Minibinder substitutions against a zinc ribbon domain-containing protein

The site on this zinc ribbon domain-containing protein from Methanocorpusculaceae poses a mixed chemical problem. Nonpolar side chains on a target helix lie among acidic and basic ones, with a strand on one side and a methionine, proline and arginine patch nearby. A binder has to cover nonpolar surface while accommodating charges of both signs. All structures and binding outcomes described here are computed, not measured.

Target sequence: MALLVKNLFCRGCGSPLKAKEADLILFCPACKKTMEFLDTDVGDVVPHIFAPKSENKDLVYLPFWRIDADINVTHCDTVGGFLRITKKPMRGLCNFYVCAADLMPRRTAGWNLEFSRSMPKAPEISDFRRAPHYPVVKNSKTAEKDAEFLFLKHEIDLSGTLQDIEYSFAVRGHELYYIPFIRRGDDLSPAV

Starting binder sequence: MKYEIPEENVKDERRLRFKFVQIVDLLYKESKSFREFKEKFEKVSEENYKKVKDEKLKERFLEVKKLAKRFMIQDASGFDDDFEELIR

Predicted structure:
Amino acid sequence: MALLVKNLFCRGCGSPLKAKEADLILFCPACKKTMEFLDTDVGDVVPHIFAPKSENKDLVYLPFWRIDADINVTHCDTVGGFLRITKKPMRGLCNFYVCAADLMPRRTAGWNLEFSRSMPKAPEISDFRRAPHYPVVKNSKTAEKDAEFLFLKHEIDLSGTLQDIEYSFAVRGHELYYIPFIRRGDDLSPAV
Amino acid sequence: MKYEIPEENVKDERRLRFKFVQIVDLLYKESKSFREFKEKFEKVSEENYKKVKDEKLKERFLEVKKLAKRFMIQDASGFDDDFEELIR
Repeated sequence: MALLVKNLFCRGCGSPLKAKEADLILFCPACKKTMEFLDTDVGDVVPHIFAPKSENKDLVYLPFWRIDADINVTHCDTVGGFLRITKKPMRGLCNFYVCAADLMPRRTAGWNLEFSRSMPKAPEISDFRRAPHYPVVKNSKTAEKDAEFLFLKHEIDLSGTLQDIEYSFAVRGHELYYIPFIRRGDDLSPAV
Repeated sequence: MKYEIPEENVKDERRLRFKFVQIVDLLYKESKSFREFKEKFEKVSEENYKKVKDEKLKERFLEVKKLAKRFMIQDASGFDDDFEELIR
């Protein structure tokens, strides 16, 4: 583990940062700012919290990195000399959602693709309203790499005839989103 | 060979990334366990690595393979008990 709680201080005011064990998201109580522990340093992050569709006592919040990337595809090579593309190829400015919670990848892979293909439409709220949230265990740099692989997976899924692709993937930024889920036992389902 | 990585893909890091993702996807669909999946991935990677002559391209190949292994682990959860033991 790279976190040493006693060695982390706010870059703005020097106050000790507070976090749950293993959470890469730190809070400065003096500045009231949220920060990400990244490698050996901290950087500012503004958390975004999506409102749930409805009130539910079983609400929990899962952290996602939204990675913004500008995608340009210069060449696609397909079998048979014709292009077979399903709708919604990822081109231009795209947003990728990468779950940052400590959950098994097969649980999160579907959510990552679904949310990246269709951005959740929900208003934002200012706090968790007494609902629990999962700690962030995947940093934003790792999420950026995962986003590029999500793009590639999407393109492969859309076209069974794709043999090669030439592209650029320019990360423009990242933001932290907490998305509400309904937790019933071991089951988690999106509440947006 | 359907797991072959052409030399031109090795020469372009992003096209190499594409081939690795494609190979991971194919091997996932064809394997019955994570152990089989992992073993096939390593064998296919080594067979393609042997064909790379240029030292700079060898380094690139190994770096992209390392990234693709993380992607392979993300897909591994679709397999039964082998998953828990093999991803630790």

The binder is helical and has 88 residues, so every residue numbered above 100 belongs to the target. Each mutant is made from the best design so far and compared with it.

1. R14K changes an arginine in binder helix 2 that rests against the target's strand residues Tyr167 and Ser168. Predicted binding is essentially unchanged, and the substitution is not kept. Lysine lies against the same residues, which suggests that a long side chain serves here without a guanidinium group.

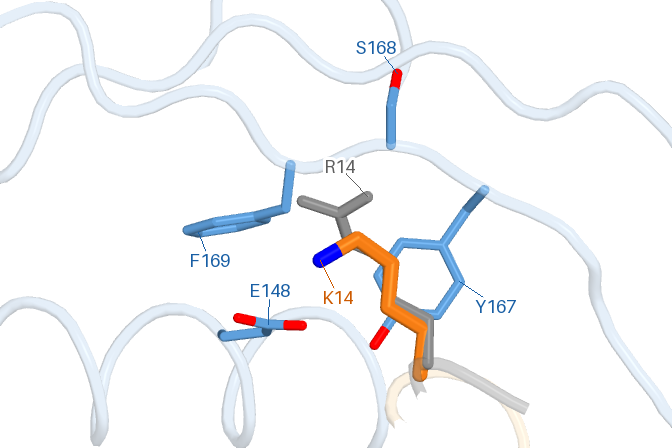
R14K is shown with the old side chain in gray, the new one in orange, and target Glu148, Tyr167, Ser168 and Phe169 in blue. Each close-up shows one of several predicted models, with close polar atoms joined by dashes; the description keeps to bonds found in a majority of the models.

2. F18L replaces a helix 2 phenylalanine lodged between Leu152 and Ile156 of the target helix and the stretch from Leu162 to Ile165. The mutant is predicted to bind much more weakly, so Phe18 stays. No reliable bound arrangement emerges. Leucine is also nonpolar, but it is probably too small to span this groove as the ring does.

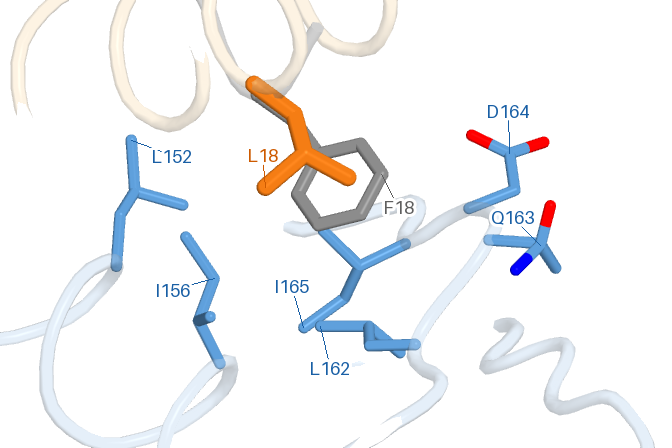
F18L is shown with target Leu152, Ile156 and Leu162 through Ile165.

3. F18Y adds a hydroxyl to the ring in that groove, while G78S changes a binder loop glycine with no lasting target contact. The pair comes out behind in the prediction and is dropped. The mutant cannot be placed on the target with confidence. Burying a hydroxyl may be costly, although losing the glycine's flexibility could also contribute.

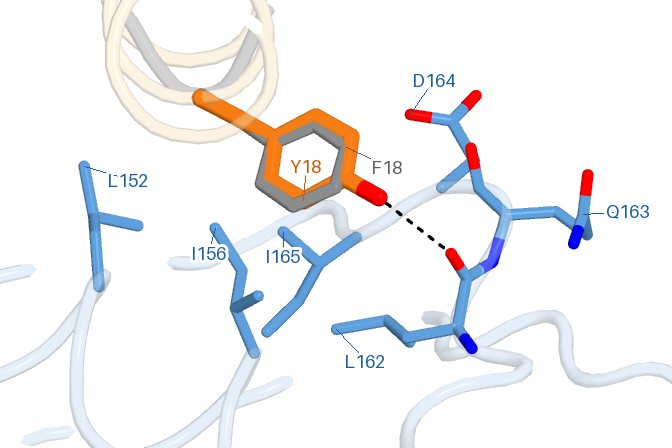
F18Y is shown among target Leu152, Ile156 and Leu162 through Ile165.

4. R17K changes a helix 2 arginine that forms a salt bridge with target Glu148, and F83Y changes a helix 5 phenylalanine lying on target Met104. Predicted binding is much stronger, and both substitutions are carried forward. Lys17 keeps the salt bridge and also touches Phe149, while Tyr83 extends across Met104, Pro105 and Arg106. Binder Glu84 now meets Met104 too. Broader packing in both regions may explain the gain, but neither substitution is tested alone.

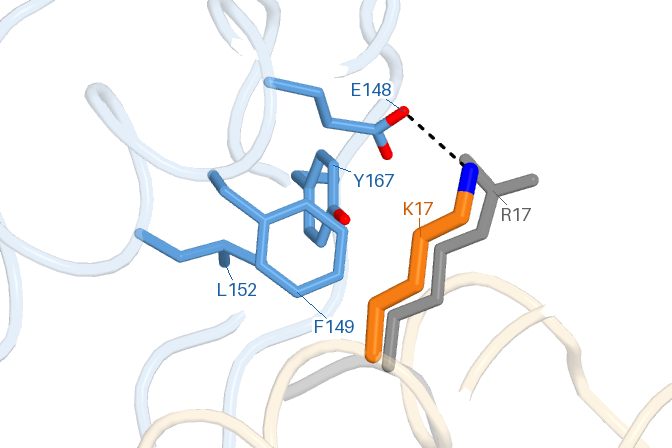
R17K is shown with target Glu148, Phe149, Leu152 and Tyr167.

5. N9I replaces a helix 1 asparagine that only grazes target Asp164. The modelled interface deteriorates, and Asn9 is retained. Isoleucine finds no steady partner, and the distant contact between binder Ser77 and target Arg106 disappears. A polar residue plausibly suits this spot beside a carboxylate, though so light a contact explains the loss only in part.

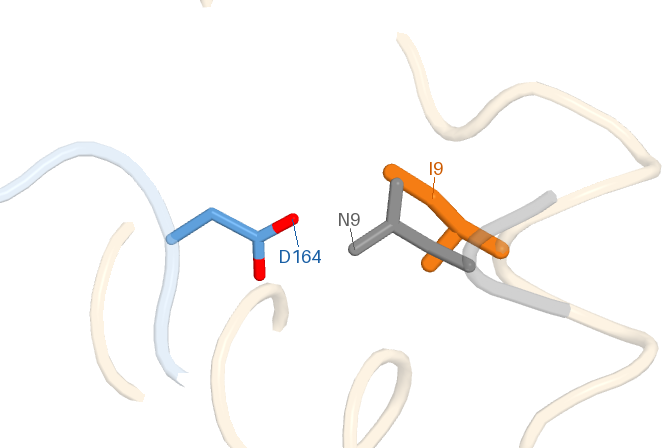
N9I is shown beside target Asp164.

6. R15A changes the helix 2 arginine that forms a salt bridge with target Asp164. The substitution is predicted to diminish binding sharply and is discarded. Alanine makes no lasting contact with the target. The likely cause is that a methyl group cannot reach the acidic strand, so it offers neither charge pairing nor packing.

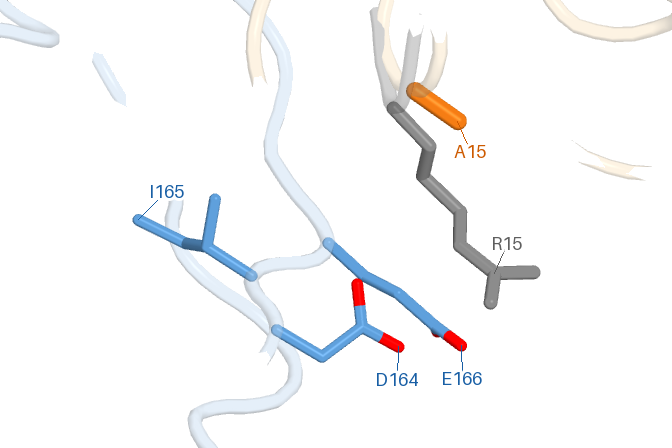
R15A is shown with target Asp164, Ile165 and Glu166.

7. V21E puts glutamate in place of a helix 2 valine that sits against target Phe149, Leu152 and Ile156. Predicted binding is weaker, so Val21 stays. Glutamate touches the same residues and reaches Lys153, but forms no salt bridge with it. Taking a carboxylate out of water on this nonpolar patch probably costs more than the added contact returns.

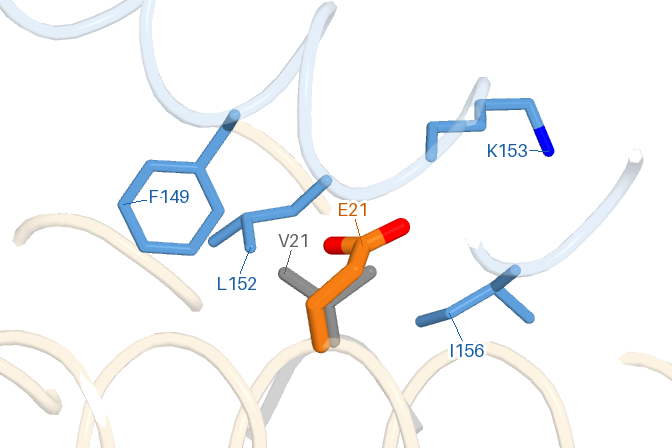
V21E is shown with target Phe149, Leu152, Lys153 and Ile156.

8. R15N and R70Y replace two binder arginines: Arg15 pairs with target Asp164, and Arg70, in helix 4, pairs with Asp146 while lying near the like-charged Lys138. This mutant comes out far behind in the prediction and is not kept. Its position on the target is too uncertain to assign contacts. Giving up both salt bridges is a plausible cause, and asparagine may lack the necessary reach, as alanine seems to, but the two effects cannot be separated.

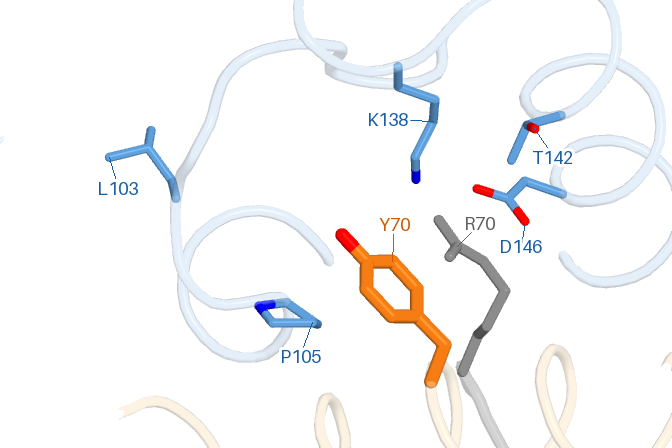
R70Y is shown with target Leu103, Pro105, Lys138, Thr142 and Asp146.

9. S77D changes a binder loop serine that leans on target Arg106. The prediction is about level, and Ser77 remains. Despite its complementary charge, aspartate makes no persistent contact with the arginine, while elsewhere binder Val21 picks up Lys153. The serine's contact appears to contribute little.

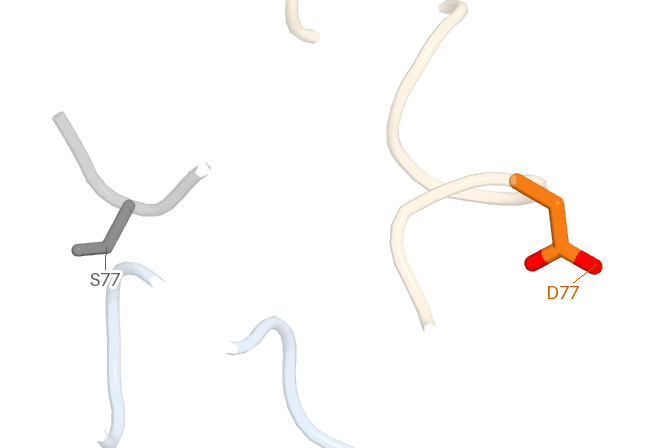
S77D is shown with the old binder laid onto the new pose and no target residue close enough to draw.

10. L67K and R70L both alter helix 4, where Leu67 covers target Lys145 and Phe149 and Arg70 pairs with Asp146. The modelled interface deteriorates severely, and neither substitution is carried forward. Lys67 touches only Phe149, and Leu70 has no steady hold on the target. Losing the polar partner for Asp146 may be responsible, as may bringing a positive charge near Lys145.

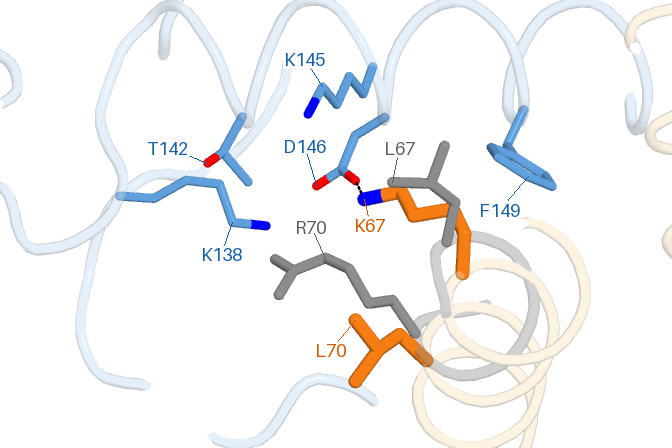
L67K and R70L are shown with target Lys138, Thr142, Lys145, Asp146 and Phe149.

11. R70H changes only the arginine that pairs with target Asp146 near Lys138. Predicted binding holds steady, and Arg70 stays. Histidine forms a hydrogen bond to Asp146 and removes the close approach of like charges. A polar partner for this aspartate therefore seems sufficient, even without a salt bridge.

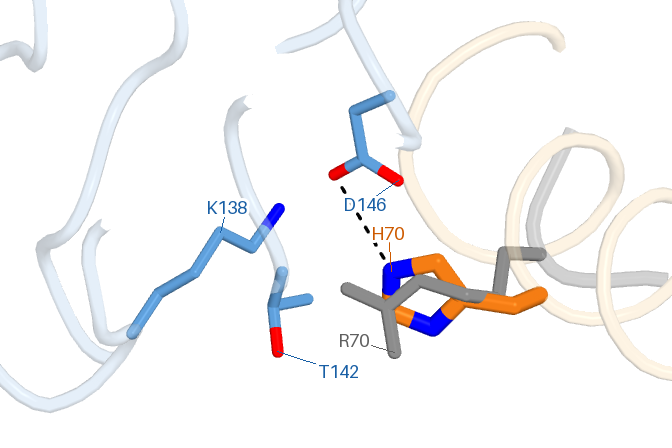
R70H is shown with target Lys138, Thr142 and Asp146.

12. Q22M replaces a helix 2 glutamine that donates a hydrogen bond to the backbone of target Leu162. The mutant is predicted to bind more tightly and becomes the best design so far. Methionine gives up that bond and lies against Gln163, while binder Phe79 gains a backbone hydrogen bond to Arg106. A flexible nonpolar chain may suit the rim of the groove, though the distant change could also contribute.

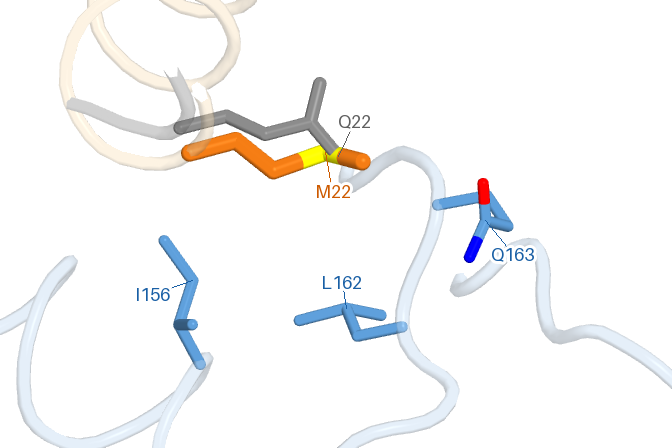
Q22M is shown with target Ile156, Leu162 and Gln163.

13. Y28K changes a helix 2 tyrosine that has no regular contact with the target. The substitution is predicted to boost binding and is carried forward. Lysine does not engage the target either, but binder Met22 now reaches Ile156 and binder Ile87 meets Pro105. The effect is presumably indirect, perhaps a small shift in how the binder sits, since contacts at position 28 do not explain it.

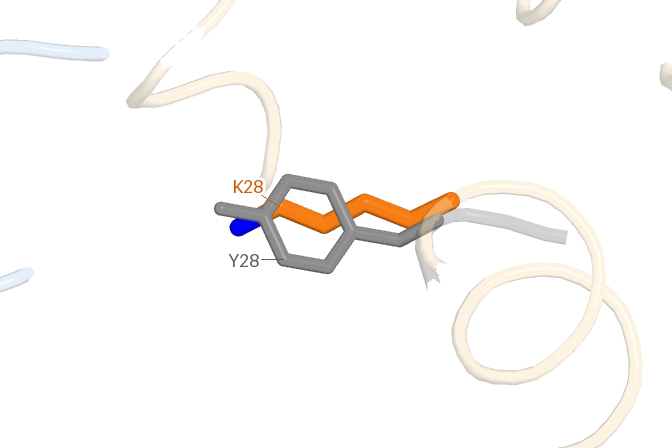
Y28K is shown with no target residue close enough to draw.

14. Q74I replaces a helix 4 glutamine that, in the best design so far, forms a hydrogen bond with target Asp146. The mutant comes out about even in the prediction and is set aside. Isoleucine rests on Ala109 instead, and binder Arg70 adds a contact with Thr142. New packing may offset the lost bond, especially as Arg70 still partners Asp146.

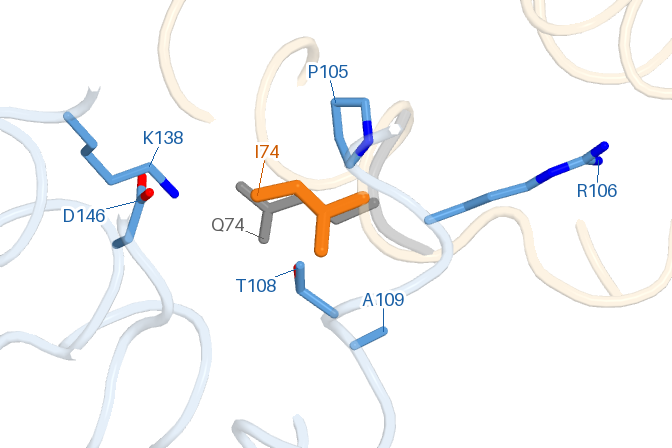
Q74I is shown with target Pro105, Arg106, Thr108, Ala109, Lys138 and Asp146.

15. R15Y puts an aromatic ring in place of the arginine paired with target Asp164. There is little change in predicted binding, and Arg15 is retained. Tyrosine lies against Glu166, and binder Asp75 gains a salt bridge to Lys153. Set beside the alanine mutant, this suggests that position 15 needs enough size to reach the strand, but not necessarily a positive charge.

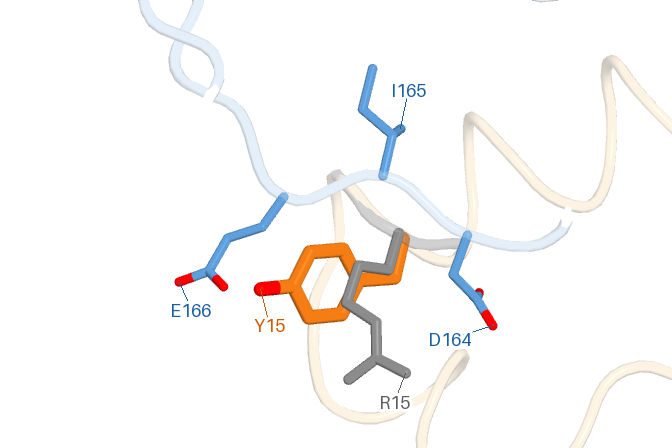
R15Y is shown with target Asp164, Ile165 and Glu166.

16. L67E changes the helix 4 leucine that covers target Lys145 and Phe149. The modelled interface neither improves nor deteriorates appreciably, so Leu67 stays. Glutamate keeps both contacts. Its methylene groups can probably stand in for leucine, with the nearby Lys145 making a negative charge tolerable.

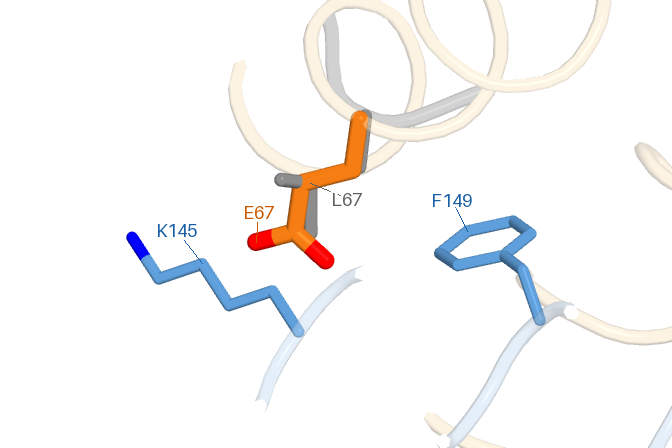
L67E is shown with target Lys145 and Phe149.

17. S77Q changes the loop serine, which now just brushes target Arg106, and Y83Q changes the helix 5 tyrosine, which lies on Met104 and Arg106 and hydrogen bonds to the Arg106 backbone. The mutant is predicted to bind more weakly and is dropped. Gln77 settles against Arg106, but Gln83 retains only a glancing contact with Met104. Loss of the ring and its hydroxyl is the likelier cause, although the pair does not isolate it.

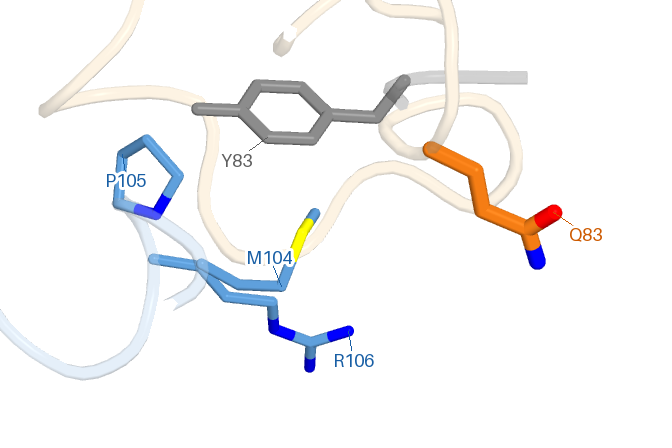
Y83Q is shown with target Met104, Pro105 and Arg106.

18. M22Q restores glutamine where methionine touches target Ile156 and Gln163, and I73V shortens a helix 4 isoleucine resting on Pro105. Predicted binding is much the same, and neither substitution is kept. Gln22 regains its hydrogen bond to the Leu162 backbone, and Val73 still meets Pro105. Methionine's earlier advantage may depend on the surrounding sequence, or valine may compensate for its removal.

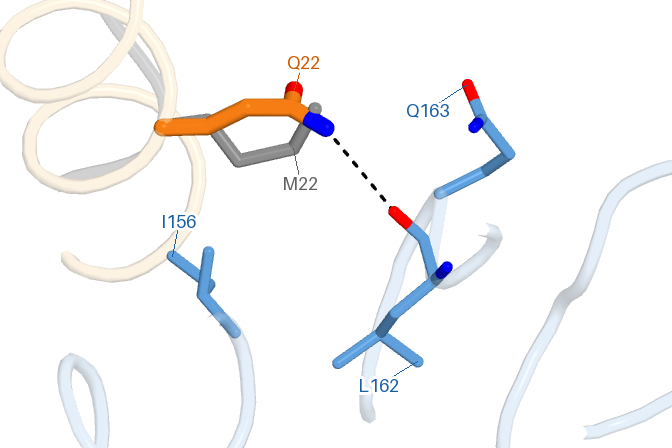
M22Q is shown with target Ile156, Leu162 and Gln163.

The best design overall is mutant 13, which carries R17K, Q22M, Y28K and F83Y. It is predicted to bind much more tightly than the starting binder, and its interface is modelled with confidence.

Final binder sequence: MKYEIPEENVKDERRLKFKFVMIVDLLKKESKSFREFKEKFEKVSEENYKKVKDEKLKERFLEVKKLAKRFMIQDASGFDDDYEELIR

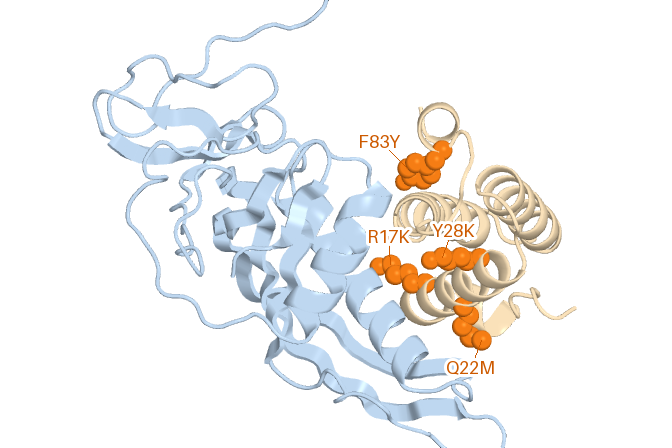
The whole final complex is shown with the target in pale blue, the binder in pale orange, and side chains that differ from the start as orange spheres.

For this target, the predictions favor a nonpolar center on binder helix 2, with phenylalanine at position 18 in the groove between the target's helix and strand, and valine at 21 against Phe149, Leu152 and Ile156. Around that center they favor side chains with reach: arginine or tyrosine at 15 for the acidic strand, arginine or lysine at 14, and arginine or histidine at 70 as a polar partner for Asp146. Lysine at 17, paired with Glu148, and tyrosine at 83, spread over the Met104 to Arg106 patch, are favored as a combination. Methionine at 22 helps in at least one context, and lysine at 28 seems to help indirectly.

Positions 67, 74 and 77 each tolerate the single substitution tried. The predictions argue against leucine at 18, glutamate at 21, alanine at 15 and isoleucine at 9. Tyrosine at 18, asparagine at 15, lysine at 67, leucine or tyrosine at 70 and glutamine at 83 also call for caution, though each appears only in a double mutant.